# Side-chain requirements of a minibinder against a Bacillaceae sporulation protein

## The target surface

The surface covered by the binder consisted mainly of an exposed strand of the target, a sporulation protein from Bacillaceae, together with the following loop and part of a neighboring strand. It offered backbone groups for hydrogen bonding among a mixture of nonpolar and polar side chains.

Target sequence: MLAKLFNWFGPGMPKVDLVLSKTEYAPGEKVTGSFHLIGGLNQQTIQRLECDLMKKSPGNKPSLLQPITTVLMNRELEPKEESEYPFHFILPETLDLDDAETTYFLQTKLVLHNDAKTSDMDEIHIVIR

Starting sequence of the 63-residue minibinder: MIRLVRLEITPTHNFLVQAYRVIDDEGTISYIVIVVPIANASSPAAIKEFNDLVEKQRKKYFG

The two are predicted to dock like this:
Amino acid sequence: MLAKLFNWFGPGMPKVDLVLSKTEYAPGEKVTGSFHLIGGLNQQTIQRLECDLMKKSPGNKPSLLQPITTVLMNRELEPKEESEYPFHFILPETLDLDDAETTYFLQTKLVLHNDAKTSDMDEIHIVIR
Amino acid sequence: MIRLVRLEITPTHNFLVQAYRVIDDEGTISYIVIVVPIANASSPAAIKEFNDLVEKQRKKYFG
Repeated sequence: MLAKLFNWFGPGMPKVDLVLSKTEYAPGEKVTGSFHLIGGLNQQTIQRLECDLMKKSPGNKPSLLQPITTVLMNRELEPKEESEYPFHFILPETLDLDDAETTYFLQTKLVLHNDAKTSDMDEIHIVIR
Repeated sequence: MIRLVRLEITPTHNFLVQAYRVIDDEGTISYIVIVVPIANASSPAAIKEFNDLVEKQRKKYFG
């Protein structure tokens, strides 16, 4: 593995990256993908990974639509270690498609033993089928 | 090589619990527990079920 310099993104914290199988989905469709964990400069114990489906409308704070997954663990993530966790969920049937200004995204949080958190956000595009 | 031993696959009304024992090359044992939806989980009742289920798993495997 080529070493990444986490100094460009922070003080050597672990990183979570969400990789999805596609970018467009219909309401009620199964979404599949994987979480990619990348260790920081030091060994860290991962307490959990949380993923939530969020809704964002202009002028408003993002709001929770539903929890997607929680992965509980007590695994130590070694420096620069790469790990992958598959996931899937079913999109709600009742998404607001009439408002073109509303976006949906997956918010992923990696929670460490010391309560430090790092996060990633991935917009998904909902289309009418 | 990391080995995964499946401990349970348990569906509820809205979620699936999957629990694994992880064994690394040195024989160190750890656990991974995954809670995912298998139905629409956007209602307040489903969200409460999720949170309760996660706490139940936390106690069971990590408590």

In the starting model, the binder's third strand paired with the target, with Val33 and Val35 forming backbone hydrogen bonds to target Leu72 and Thr70, respectively. The binder's helix laid Ile47, Phe50, Val54 and Phe62 over the stretch from target Pro67 to Asn74.

All structures and effects on binding were computed, and none was tested experimentally. Each variant was made from, and compared with, the best design up to that point, termed the parent sequence.

## The binder's sheet

The I9T edit was predicted to compromise affinity severely. Binder Ile9, in the first strand, had no steady target contact, yet the variant could not be placed on the target with confidence. A smaller, more polar side chain may have disturbed the binder's own fold, although the contacts gave no explanation. Ile9 was retained.

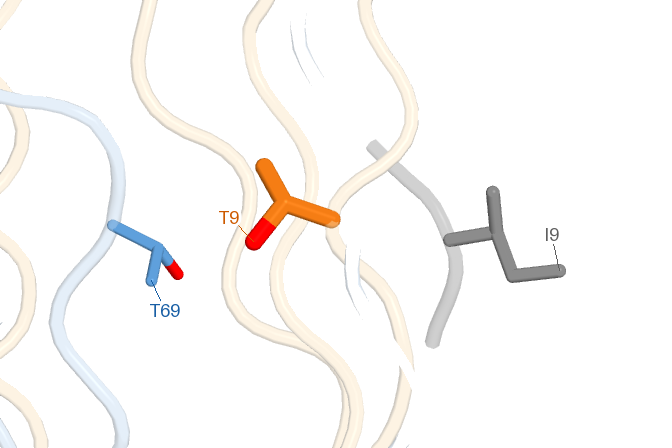
I9T near target Thr69, with the variant overlaid on the parent's pose; close-ups show the old side chain in gray, the new one in orange and target residues in blue. The close-ups each come from a single predicted structure, whose polar contacts are dashed; only those that persist from model to model count as bonds in the text.

The T28K/V36R variant gained predicted affinity and became the parent sequence. In the binder's third strand, Val36 had only grazed target Ile68 and Thr69, whereas the longer Arg36 packed against Thr69; position 28 had no steady contact before or after. Binder Pro37 gained contact with target Pro67, while the backbone hydrogen bonds from Tyr31 to target Asn74 and from Val35 to Thr69 disappeared, as did Phe50's packing against Thr69. Neither edit could be credited separately.

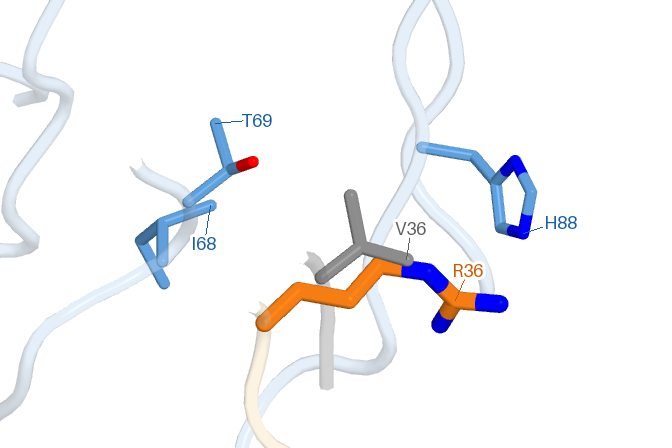
V36R with target Ile68, Thr69 and His88.

## The helix over the target strand

For F50I, the modeled binding outlook was likely negative. In the binder's helix, Phe50 had covered target Pro67 and Thr70, but Ile50 reached only Pro67. The shorter, branched side chain probably spanned this surface less well. Although binder Gln57 gained contact with target Leu72, the edit was dropped.

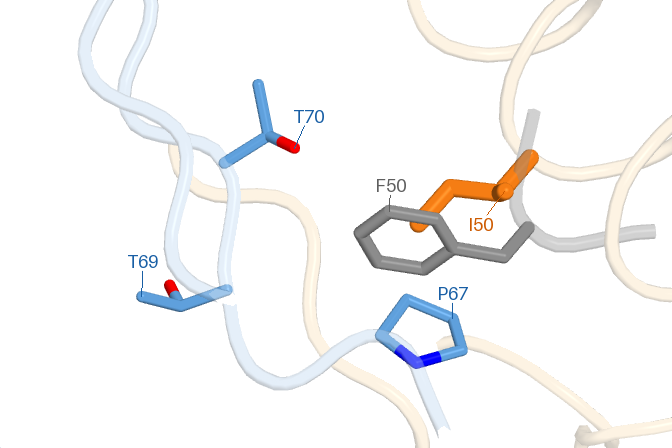
F50I with target Pro67, Thr69 and Thr70.

The F50Y variant was expected to bind more avidly than the parent sequence, and the edit was carried forward. Binder Tyr50 still lay against target Pro67 and exchanged packing on Thr70 for hydrogen bonds to that side chain and to the backbone of Thr69 and Thr70. Its hydroxyl plausibly suited these polar groups, at least in this sequence background.

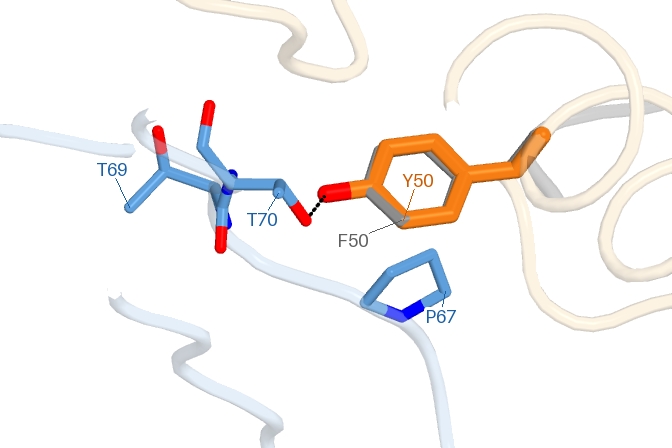
F50Y with target Pro67, Thr69 and Thr70.

## The paired strand and adjoining loop

With P37N, predicted affinity improved, and this variant became the parent sequence. Binder Pro37 had rested against target Pro67 and Ile68. Asn37 kept the Ile68 packing, paired with that residue's backbone and hydrogen-bonded to the backbone of Pro67. Proline lacks an amide hydrogen, so its replacement may have allowed the strand pairing to extend. Binder Val35 also recovered its bond to target Thr69, and Arg36 moved from Thr69 to pack and hydrogen-bond with target His88.

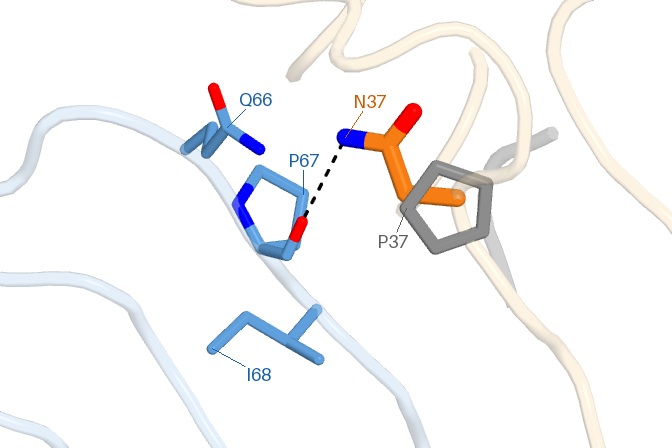
P37N with target Gln66, Pro67 and Ile68.

The N40Q variant kept roughly the same predicted affinity and was not adopted. In the binder's loop, Asn40 had packed against target Gln66 and Pro92 and hydrogen-bonded to Gln66 and the Ile90 backbone. The longer Gln40 simply lay against Ile90 and Pro92, suggesting that those bonds were dispensable or offset by packing.

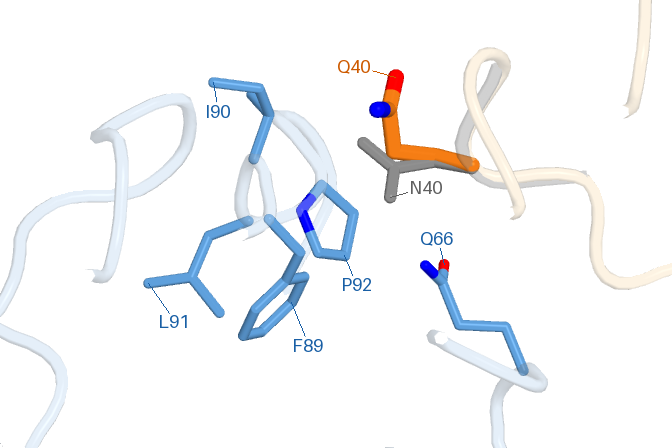
N40Q with target Gln66, Phe89, Ile90, Leu91 and Pro92.

For I32F, the computed binding outlook was likely neutral. Binder Ile32, in the third strand, had brushed target Val71, Leu72 and Tyr85, while Phe32 settled against Met73. The larger ring brought no evident advantage, and isoleucine stayed.

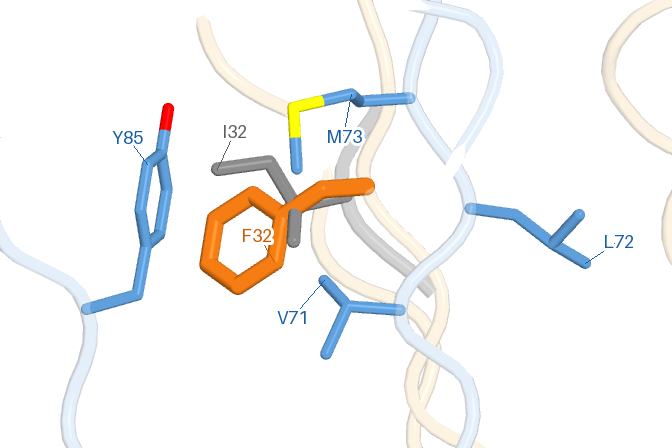
I32F with target Val71, Leu72, Met73 and Tyr85.

The I32M/Y50E variant was expected to bind much as the parent sequence did and was set aside. Binder Met32 packed against target Val71 and Tyr85, which isoleucine had scarcely reached. In the helix, Glu50 preserved tyrosine's contact with target Pro67 and hydrogen bond to the Thr70 side chain, but lost the backbone bonds and Thr69 packing. The edits may each have been neutral or may have offset one another.

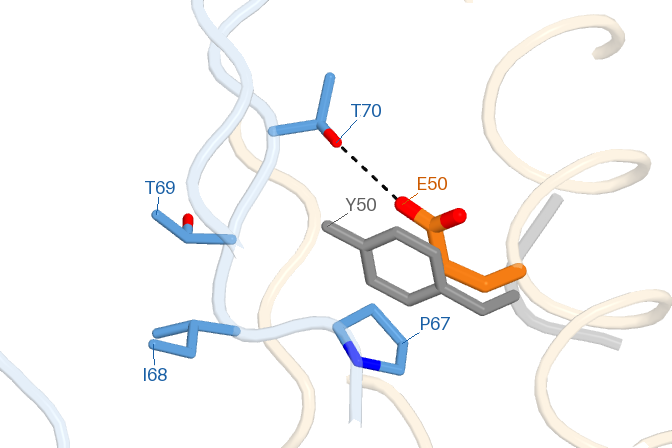
Y50E with target Pro67, Ile68, Thr69 and Thr70.

The I32L edit left predicted affinity essentially unaltered and was not kept. Binder Leu32 replaced isoleucine's glancing contacts with packing against target Val71, Met73 and Tyr85. Fuller coverage of this nonpolar patch thus appeared to add little.

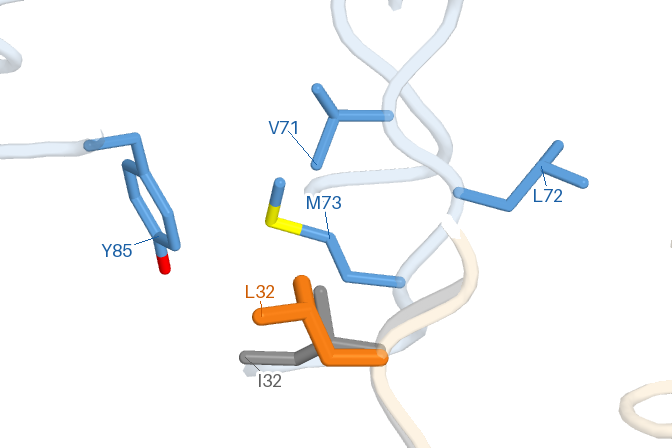
I32L with target Val71, Leu72, Met73 and Tyr85.

## The margins of the interface

The F62Q variant approximately maintained its modeled affinity. Near the binder's C terminus, Phe62 had covered target Leu72, Met73 and Asn74. Gln62 kept only the Asn74 packing but hydrogen-bonded to the backbone of target Gln47, while binder Arg58 settled against Leu72. These contacts may have compensated for the ring, and the parent sequence stood.

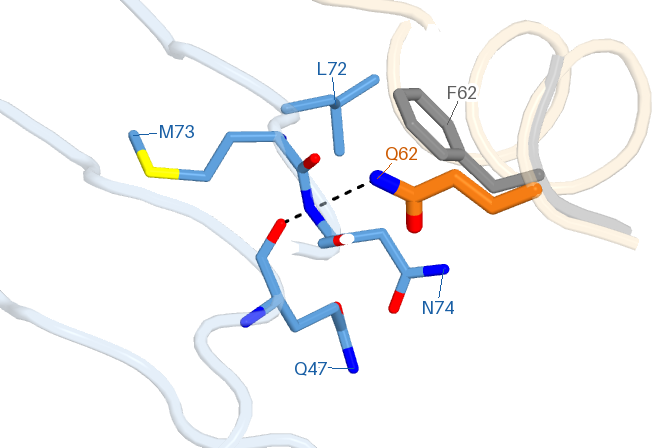
F62Q with target Gln47, Leu72, Met73 and Asn74.

For R58Q, the predicted effect on binding was likely neutral. Binder Arg58 had made only marginal contact from the helix to target Leu72. Gln58 lay against target Gln47, while binder Val54 lost its Leu72 contact. The positive charge seemed unnecessary, but the edit was not carried forward.

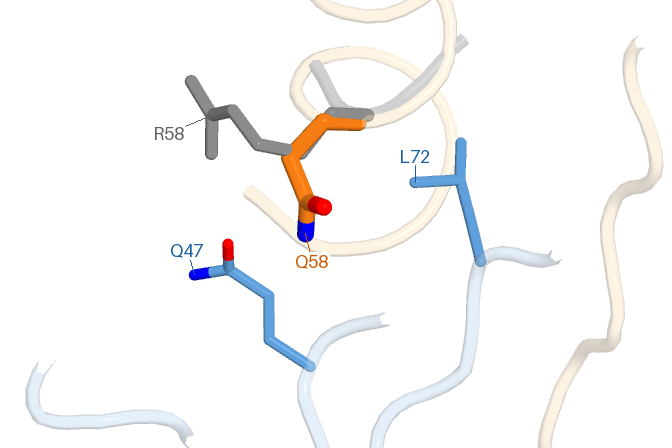
R58Q with target Gln47 and Leu72.

The S42A variant was expected to bind about as well as the parent sequence. Both serine and alanine at this binder loop position merely skimmed target Leu65 and Gln66, so the hydroxyl probably contributed little. Serine was retained.

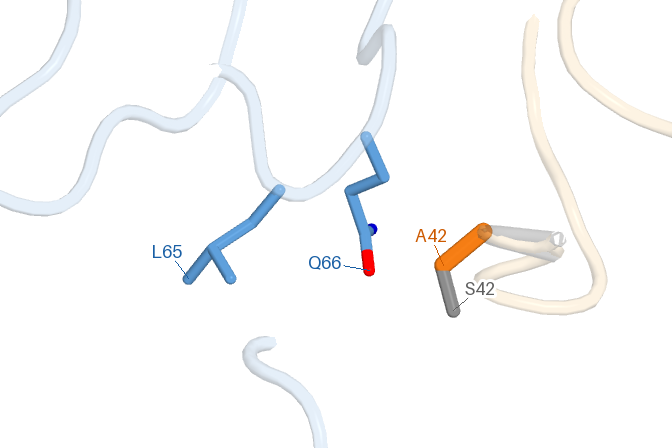
S42A with target Leu65 and Gln66.

## The sheet and helix faces

With V5I and R36K together, computed affinity was essentially unaltered, and neither edit was kept. Binder position 5, in the first strand, had no steady target contact with either residue. Lys36 preserved arginine's charge but lost its hydrogen bond and packing with target His88, only grazing that residue, Ile68 and Thr69. The His88 interaction therefore appeared dispensable.

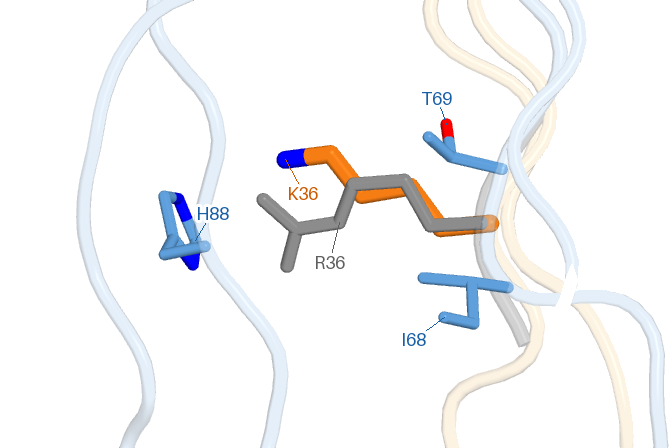
R36K with target Ile68, Thr69 and His88.

The R58Y variant retained about the same predicted affinity and was not adopted. Where binder Arg58 had scarcely met target Leu72, the tyrosine ring lay against both Leu72 and Gln47. The contacts did not explain why this added packing brought no gain.

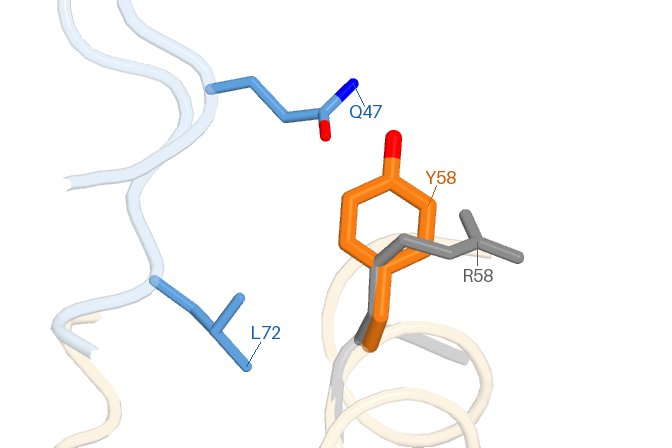
R58Y with target Gln47 and Leu72.

For the reversion Y50F, the modeled outlook was likely neutral, and Tyr50 remained. Binder Phe50 lost the hydroxyl's hydrogen bonds but packed against target Pro67, Thr69 and Thr70, while binder Arg58 gained contact with Leu72. Tyrosine's earlier advantage may therefore have depended on the background, which had since acquired Asn37.

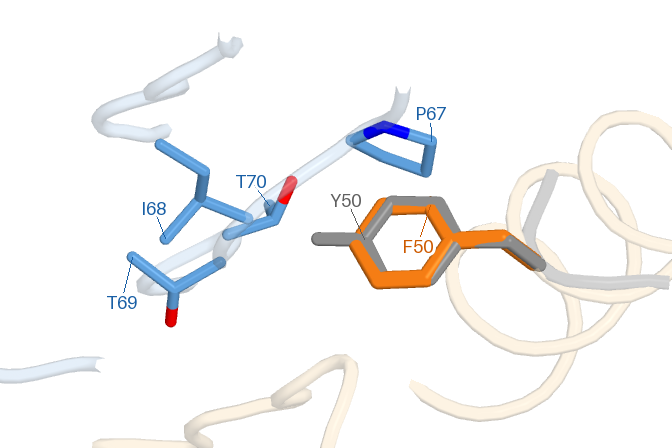
Y50F with target Pro67, Ile68, Thr69 and Thr70.

The Q18T/R36Q variant was expected to bind much like the parent sequence and was set aside. Binder position 18, in the second strand, made no steady target contact in either form. Gln36 gave up arginine's hold on target His88, only brushing it, Ile68 and Thr69, and binder Tyr50 lost its bond to the Thr69 backbone. A positive charge at position 36 appeared unnecessary.

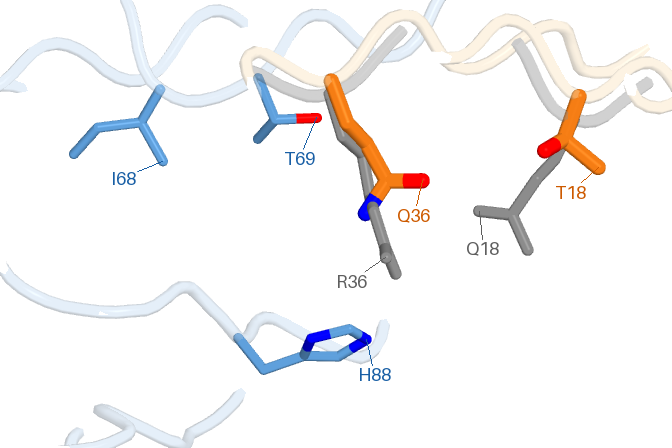
R36Q and Q18T with target Ile68, Thr69 and His88.

Combining R36Q with A41Q left predicted affinity largely unaltered, and the parent sequence was kept. Binder Gln36 again lost the bond and packing with target His88, and Tyr50 its bond to the Thr69 backbone. In the binder's loop, Gln41 barely reached target Gln66 and Pro67, as had alanine, so it offered no obvious compensation.

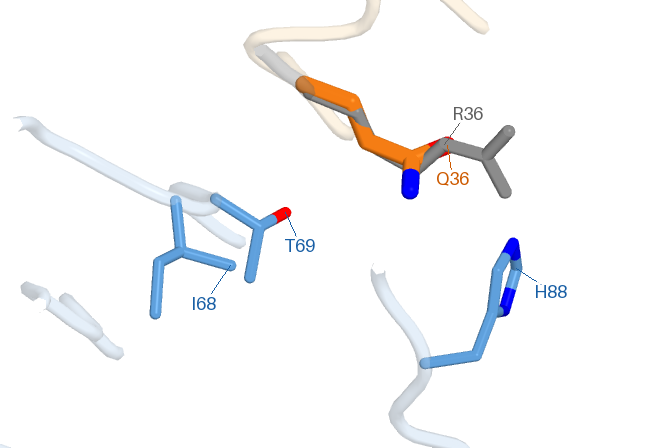
R36Q with target Ile68, Thr69 and His88.

The V33Y/Y50K variant lost predicted affinity and was discarded. Binder Tyr33 preserved valine's backbone pairing and packing with target Leu72, whereas Lys50 kept only the Pro67 contact, losing tyrosine's interactions with Thr69 and Thr70. Binder Asn40 also lost its bond to target Ile90. Binder Lys28 gained a salt bridge to target Glu76, and Ser42 and Ile47 gained packing against target Gln66 and Pro67, respectively. Lysine may have suited the threonine surface poorly, but the bulk of Tyr33 could also have contributed.

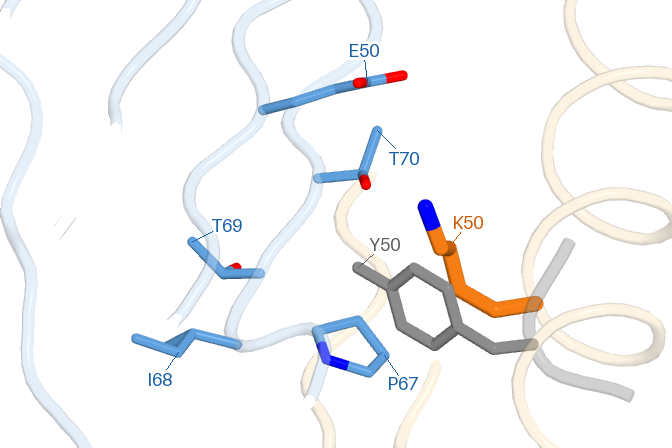
The binder's Y50K edit with target Glu50, Pro67, Ile68, Thr69 and Thr70.

## The interface as a whole

The best design combined T28K, V36R, P37N and F50Y. It was predicted to bind far better than the starting sequence, and its interface was modeled with confidence.

Final sequence: MIRLVRLEITPTHNFLVQAYRVIDDEGKISYIVIVRNIANASSPAAIKEYNDLVEKQRKKYFG

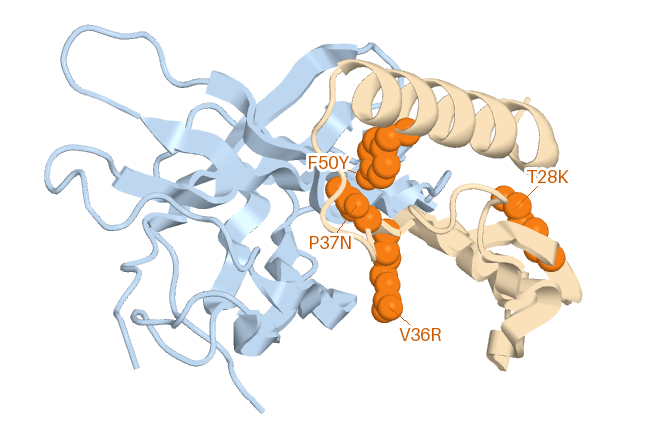
The final complex, with the target in pale blue, the binder in pale orange and side chains that differ from the start as orange spheres.

The predictions favored a binder strand paired along target Ile68 to Leu72. Binder Val33, Val35 and Asn37 supplied the backbone pairing, while nonpolar Val33 and Ile34 covered target Leu72 and Val71. Asparagine was preferred to proline at position 37, probably because its backbone could donate a hydrogen bond. Position 36 accommodated long polar side chains: arginine entered together with Lys28, and lysine or glutamine served comparably alongside other edits.

On the helix, the predictions favored a residue at binder position 50 that engaged both target Pro67 and Thr70. Tyrosine did so, as did phenylalanine, which matched it in the final background, and glutamate, tested only with I32M. Nonpolar Ile47, Val54 and Phe62 completed this face, although glutamine was tolerated at 62. The edits tried at binder positions 32, 40, 42 and 58 made little predicted difference. The choices to avoid were proline at 37, isoleucine at 50, the combination of Tyr33 and Lys50, and especially threonine in place of Ile9, despite that position's lack of steady target contact.